# Side-chain edits in a minibinder against a DUF4202 protein

Our target is a DUF4202 domain-containing protein from Bdellovibrionales: MSLEQFFSELIQKAEDSDEITNAGKDDEGFYKPTRTILLRHLHLLKDLHKKPLAKPMLKQSWAYVVEHVPAEWLVPGTKEDQAELKKML

We start from this helical minibinder of 87 residues: MSEERRRELRRLFRSYSPEARRKLKEALEAIKRGESDEEILRKLEELKNAAGGKVSIFILEAIKAADLSPKGLEEVLKFVEEEMAKQ

Modelled complex:
């Protein structure tokens, strides 16, 4: 599966999941817009993963994704997919 | 660039420190001049270190706009220059 397809699947999971909501509170008790922010990062990763000049900023976007999705979502289908993802990051 | 987009970029730009604003302009100019990938990447890393956690979204959105059109980069750079002149 391509990186574009991998990110598209993550976007779909993030849109459909009850685990990823705009619920969740900061230290002061206000809700954080986690789903909106997560989807923005995922769309940027999908659109820009082939742009070498985006790489430093894509590392930040990917770190956000890793922090906010279940780890089981992040298992690529093949060794080639995993190597391509690591090379991007 | 639409008026709504300009307002969004202005709000975001105003949230940056003066150092982050200068680093953003430098990175955009380097891309426009066609500097080497290594030099541009170093400037983007410096920008990342100088700015807070919201910078990745703004910079990636600016890179995406520039990639869609040669005029997109010029518009973003002109916008940045105009905002810096207001300081």
């Amino acid at each position: 599966m391509s990186l574009e397809q991998f990110f598209s699947e993550l976007i779909q999971k993030a849109e459909d999941s009850d685990e990823i909501t705009n619920a969740g509170k900061d230290d002061e008790g206000f809700y954080k817009p986690t789903r909106t922010i997560l989807l923005r990062h995922l769309h940027l990763l999908k659109d820009l993963h082939k742009k070498p000049l985006a790489k430093p900023m894509l590392k930040q976007s990917w770190a956000y994704v890793v922090e906010h999705v279940p780890a089981e979502w992040l298992v690529p289908g093949t060794k080639e997919d995993q190597a391509e993802l690591k090379k991007m990051l | 660039m639409s008026e709504e987009r300009r307002r969004e970029l202005r709000r975001l730009f105003r949230s940056y420190s003066p150092e982050a604003r200068r680093k953003l302009k430098e990175a955009l100019e380097a891309i426009k001049r066609g500097e080497s990938d290594e030099e541009i990447l170093r400037k983007l890393e410096e920008l990342k270190n100088a700015a807070g956690g919201k910078v990745s979204i703004f910079i990636l959105e600016a890179i995406k706009a520039a990639d869609l059109s040669p005029k997109g980069l010029e518009e973003v750079l002109k916008f940045v220059e105009e905002e810096m002149a207001k300081q």

The site on the target is mostly helical. It offers nonpolar side chains, including Ile37, Leu44, Leu48, Leu53, Pro56 and Met57, among charged ones such as Arg40, Asp47 and Lys51. A loop adds Glu28, Phe30 and Lys32. Every structure here is modeled, so every effect on binding is a prediction rather than a measurement.

We compare each trial with the working design, the best one so far.

## Trial 1: Glu45Phe

Glu45Phe comes out behind the starting design in the prediction. It exchanges an acid on the binder's third helix for an aromatic ring. Neither version can be placed reliably on the target, so contacts cannot tell us why.

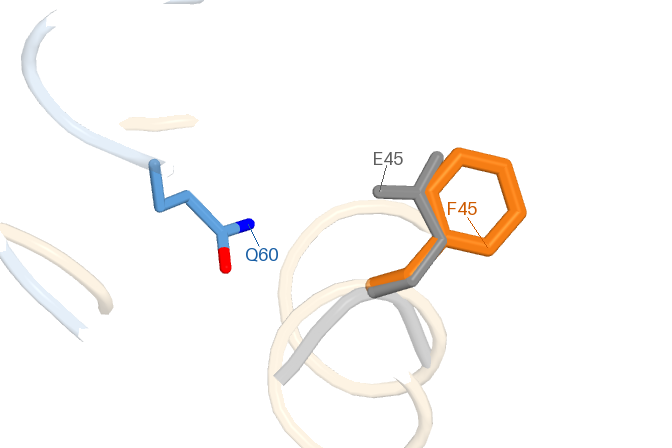
Glu45Phe and target Gln60, with the old binder laid onto the new pose, the old side chain gray, the new one orange and the target's residues blue. Here and below, any dashes link polar atoms that lie close in one sampled model; the text counts only contacts that most of the models share.

## Trial 2: Ser56Trp

Ser56Trp gives a predicted loss. A small polar residue in a binder loop becomes very bulky, but again we have no dependable pose to interpret. We keep the starting design.

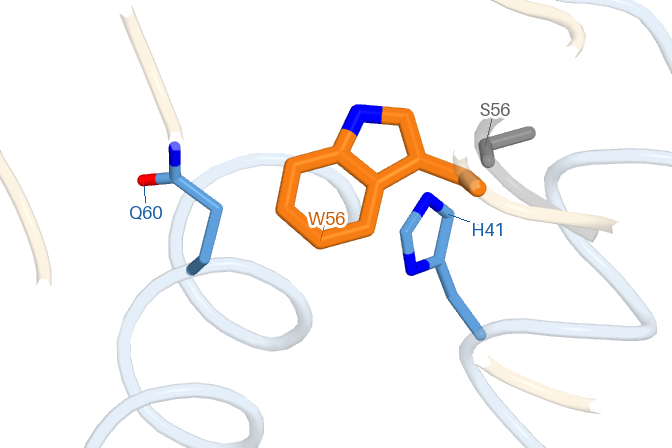
Ser56Trp with target His41 and Gln60, the old binder laid onto the new pose.

## Trial 3: Leu12Ala/Leu44Val

With Leu12Ala/Leu44Val, the binder is predicted to bind more tightly. It now takes up a definite position: Ala12, on its first helix, rests against target Glu28, while Val44, on its third, grazes target Pro56 and Met57.

Both edits shrink a nonpolar side chain, which may let the helices settle against the target, though we cannot divide the credit. This variant becomes the working design.

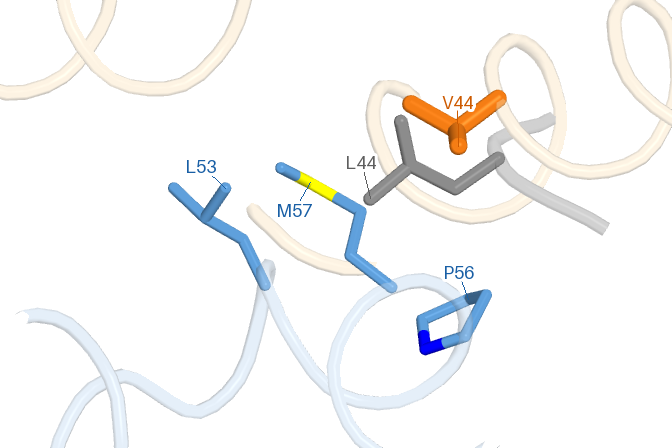
Binder edit Leu44Val with target Leu53, Pro56 and Met57.

## Trial 4: Ala12Tyr

Ala12Tyr falls behind the working design in the prediction. Alanine sits against target Glu28, whereas tyrosine leaves the binder's placement uncertain. The designs with leucine here also lack a clear pose, so I infer that room is limited. Alanine stays.

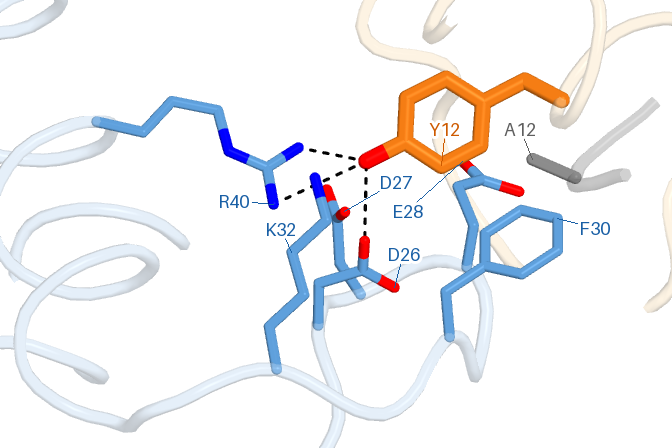
Ala12Tyr with target Asp26, Asp27, Glu28, Phe30, Lys32 and Arg40.

## Trial 5: Arg11Val/Asp37Phe

Arg11Val/Asp37Phe brings a large predicted loss. In the working design, Arg11 on the first helix lies against target Phe30, and Asp37 on the third meets target Leu53. The variant has no convincing docked arrangement. Valine may be too short to reach the ring, or phenylalanine too bulky for its spot, and this trial cannot separate the two.

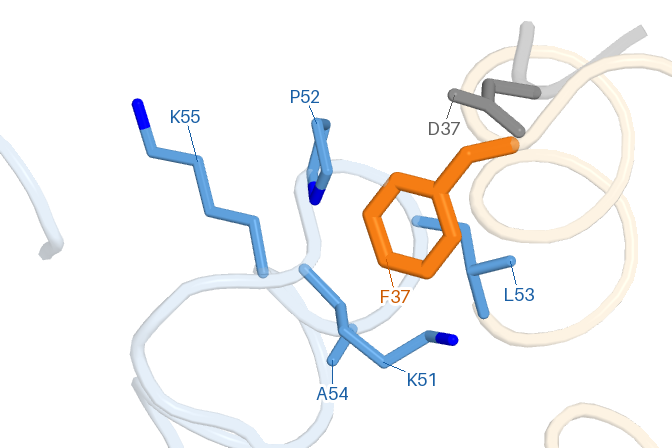
Asp37Phe with target Lys51, Pro52 and Leu53, the variant laid onto the earlier pose.

## Trial 6: Glu8Met

The Glu8Met variant is predicted to bind more weakly. Glu8, on the binder's first helix, leans on target Lys32 and forms salt bridges with both that lysine and target Arg40. Methionine has comparable reach but no charge, and the pose becomes unreliable. The acid probably helps hold this helix in place, and we keep it.

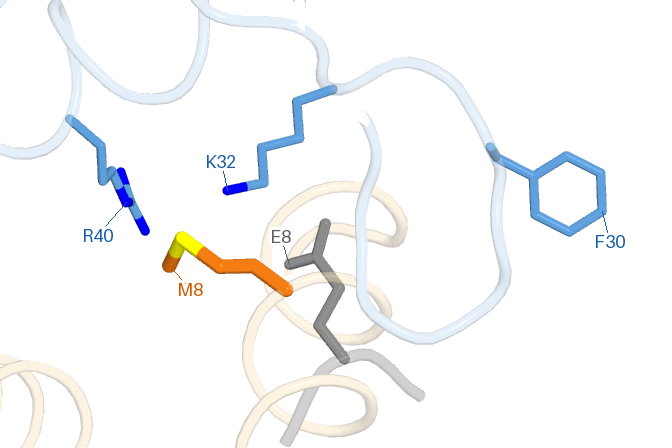
Glu8Met with target Phe30, Lys32 and Arg40.

## Trial 7: Asp37Tyr

Asp37Tyr comes out far behind in the prediction. The short aspartate touches target Leu53, but with tyrosine no clear complex emerges. A ring next to a leucine sounds reasonable, yet both variants with an aromatic residue here fare badly, this one without a second edit. That suggests the position needs compactness, negative charge or both.

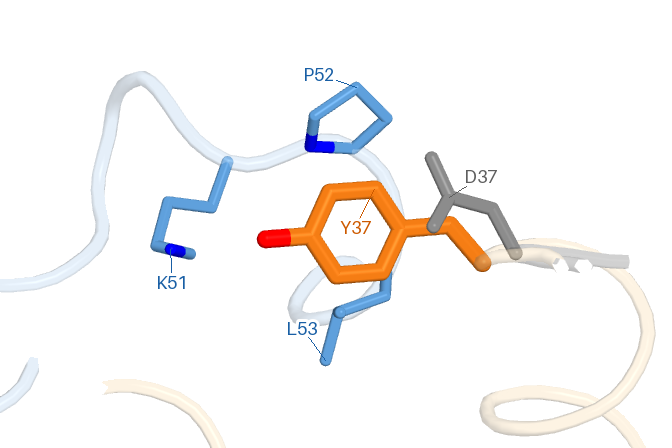
Asp37Tyr with target Lys51, Pro52 and Leu53, the variant laid onto the earlier pose.

## Trial 8: Glu45Lys/Leu68Ile

For Glu45Lys/Leu68Ile, we see a large predicted loss. Beforehand, binder Glu45 just brushes target Pro56, and Leu68 on the fourth helix sits against target Leu48. Afterward, the binder cannot be positioned with any certainty. One edit reverses a charge, and the other moves a branch closer to the backbone, which helices generally tolerate less well. Either could be responsible, and neither is kept.

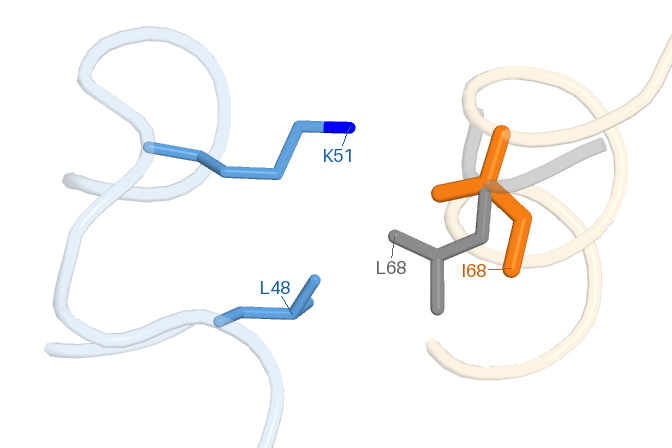
Leu68Ile with target Leu48 and Lys51.

## Trial 9: Asp67Ile

Asp67Ile brings a large predicted gain. The aspartate, on the binder's fourth helix, forms a salt bridge with target Lys51 and touches target Leu53. Isoleucine gives up that bridge and nestles against target Leu48 as well as Leu53. Nearby, binder Lys64 picks up a contact with target Leu44.

Why might losing a salt bridge pay? Holding a charge against leucines deprives it of water, while isoleucine can cover that nonpolar surface without the same cost. Ile67 joins the working design.

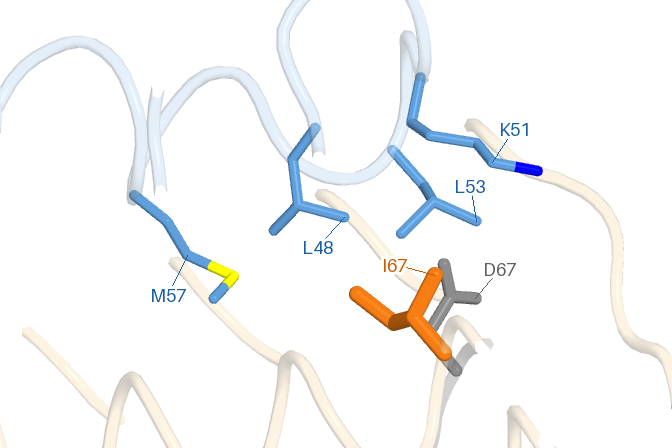
Asp67Ile with target Leu48, Lys51, Leu53 and Met57.

## Trial 10: Ile57Glu

With Ile57Glu, the binder is predicted to bind far more weakly. Ile57, early in the fourth helix, presses against target Arg40 and His41. We might expect glutamate to pair with the arginine, but the variant has no trustworthy pose. The likely lesson is that this spot needs nonpolar packing, even beside a charged residue. Isoleucine remains.

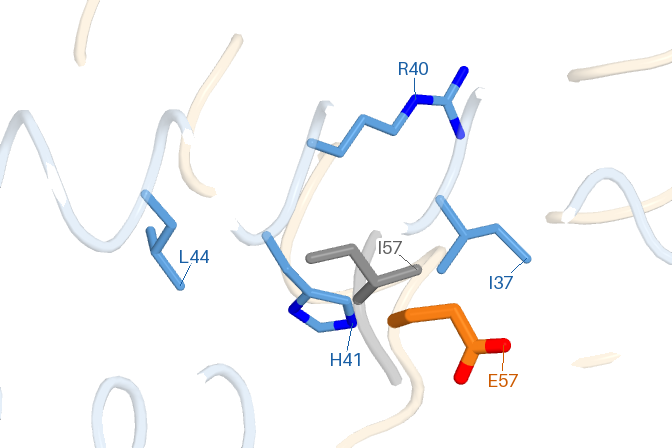
Ile57Glu with target Ile37, Arg40, His41 and Leu44.

## Trial 11: Leu41Val

Leu41Val comes out ahead in the prediction. On the binder's third helix, valine meets the same target residues as leucine, Leu53 and Pro56. The differences appear around it: binder Asp37 now reaches target Pro52, binder Glu45 settles onto target Pro56, and binder Ile67 adds target Met57.

My reading is that the shorter side chain lets its neighbors approach more closely. We carry Val41 forward.

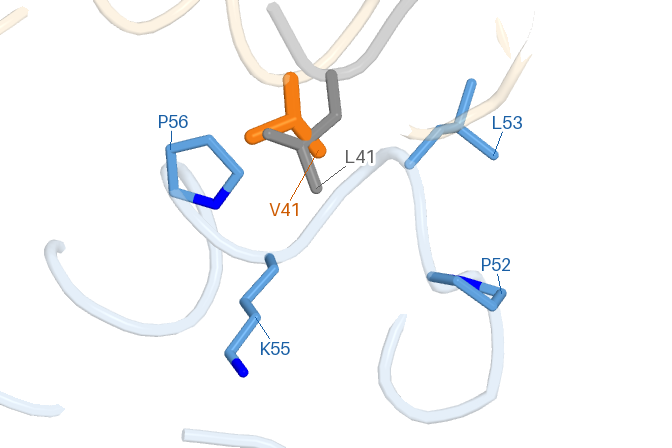
Leu41Val with target Pro52, Leu53, Lys55 and Pro56.

## Trial 12: Arg5Lys/Leu60Lys

Arg5Lys/Leu60Lys produces a large predicted loss, and the binder adopts a different pose. Its Arg5 starts near the like charge of target Arg40, while Lys5 finds no lasting partner. Its Leu60, on the fourth helix, starts against target Leu44 and Met57, while Lys60 only skims target Ala71.

Putting a charge on that nonpolar patch is the more plausible cause, although the edits are not tested apart. We keep neither.

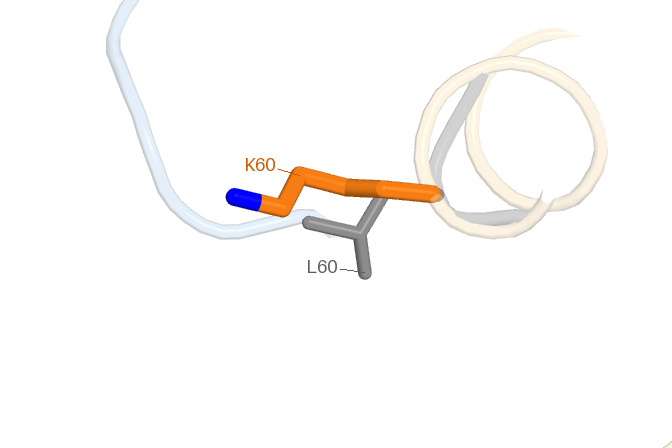
Leu60Lys, the old binder laid onto the new pose, with no target residue close enough to draw.

## Trial 13: Glu8Asn/Ile40Arg

The prediction puts Glu8Asn/Ile40Arg far behind, with no reliable placement on the target. Neutral asparagine cannot reproduce the salt bridges from binder Glu8 to target Lys32 and Arg40. Meanwhile, Ile40 on the binder's third helix, which lies against target Leu53, becomes long and charged. The earlier Glu8Met result suggests that removing the acid contributes, but both edits may matter.

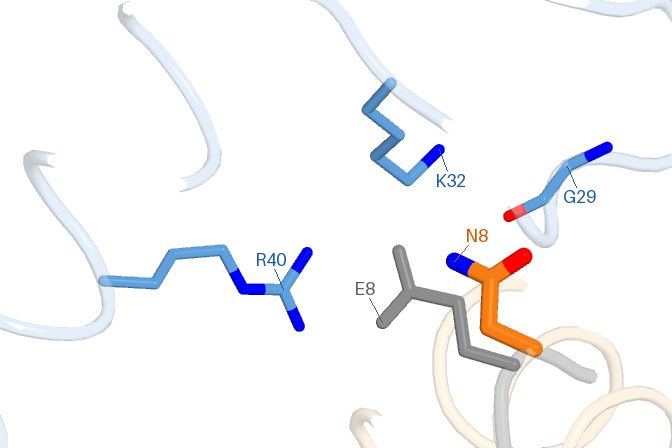
Glu8Asn with target Gly29, Lys32 and Arg40, the variant laid onto the earlier pose.

## Trial 14: Ile31Met/Phe58Arg

Ile31Met/Phe58Arg comes out about level in the prediction. Position 31, on the binder's second helix, makes no consistent target contact in either form. Phe58, on the fourth, lies against target Phe30, Lys32 and Arg40. Arginine keeps the Phe30 contact and forms salt bridges with target Asp26 and Glu28, but brings its positive charge near target Arg40.

The new bridges may offset the lost packing and added repulsion. The working design stays as it is.

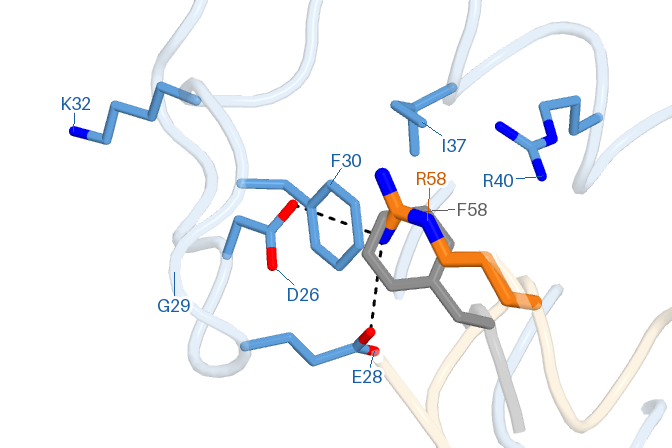
Phe58Arg with target Asp26, Glu28, Phe30, Lys32 and Arg40.

## Trial 15: Ile57Leu

Ile57Leu leaves predicted binding essentially unchanged. Both side chains fit against target Ile37, Arg40 and His41, and binder Glu61 gains a contact with target Leu44 to no evident benefit. Set beside the glutamate trial, this suggests that nonpolar character matters more here than exact branching. We retain isoleucine.

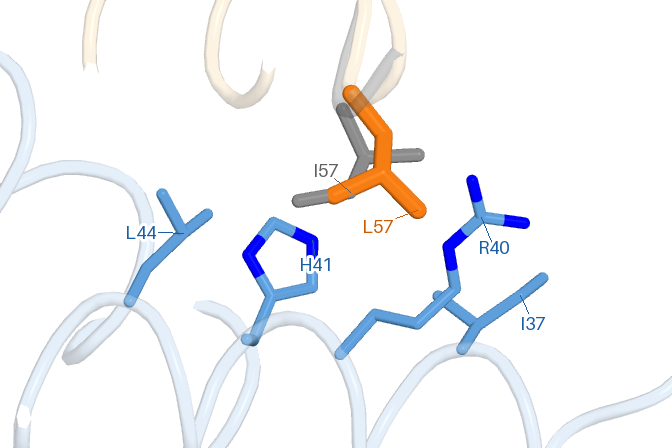
Ile57Leu with target Ile37, Arg40, His41 and Leu44.

## Trial 16: Arg5Met

Arg5Met shows no clear predicted gain or loss. Methionine removes a positive charge on the binder's first helix from the vicinity of target Arg40, which it touches only lightly. However, binder Glu8 loses its salt bridge to that same arginine. The effects may cancel, and the edit is not carried forward.

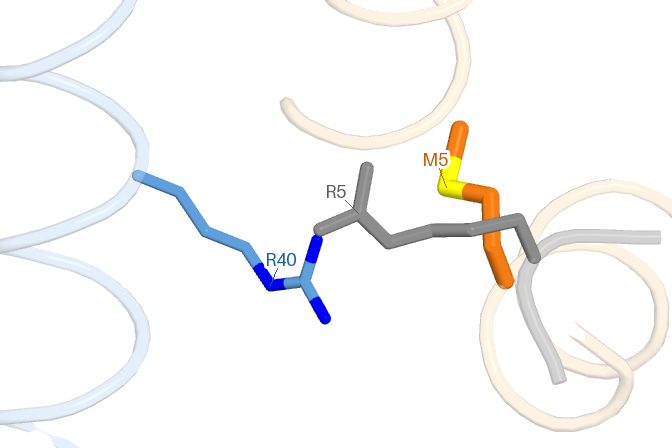
Arg5Met with target Arg40.

## The final design: Leu12Ala/Leu41Val/Leu44Val/Asp67Ile

The best design overall comes out far ahead of the start in the prediction, with a well-defined modeled interface: MSEERRRELRRAFRSYSPEARRKLKEALEAIKRGESDEEIVRKVEELKNAAGGKVSIFILEAIKAAILSPKGLEEVLKFVEEEMAKQ

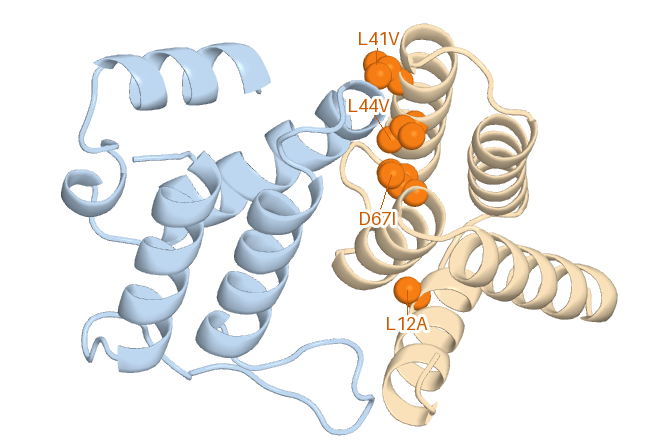
The whole final complex, with the target pale blue, the binder pale orange and the side chains that differ from the start as orange spheres.

## What this target wants from a binder

The predictions favor a nonpolar center built from the binder's third and fourth helices. On the fourth, Leu60, Ile63, Ile67 and Leu68 cover target Leu44, Leu48, Leu53 and Met57, with isoleucine much preferred to aspartate at 67. Binder position 57 takes isoleucine or leucine against target Ile37, Arg40 and His41.

On the third helix, Ile40, Val41 and Val44 meet target Leu53 and Pro56. Modest size appears useful: valine is favored over leucine at binder position 41, and Val44 is favored as a pair with Ala12 on the first helix.

Around this center, the modeled interface pairs opposite charges. Binder Glu8 bridges to target Lys32 and Arg40, and both variants lacking it fall behind. Binder Glu4, Glu61 and Lys64 pair with target Lys32, Arg40 and Asp47, respectively, though no trial tests them. Binder position 58 seems to accept either phenylalanine or arginine against target Phe30.

Finally, the predictions argue against aromatic bulk at binder positions 12 and 37, and against acids at 57 and 67. Positive charges at binder positions 40 and 60 also look unfavorable, though that evidence comes from paired edits. What they favor is close, uncrowded nonpolar packing with complementary charges around it.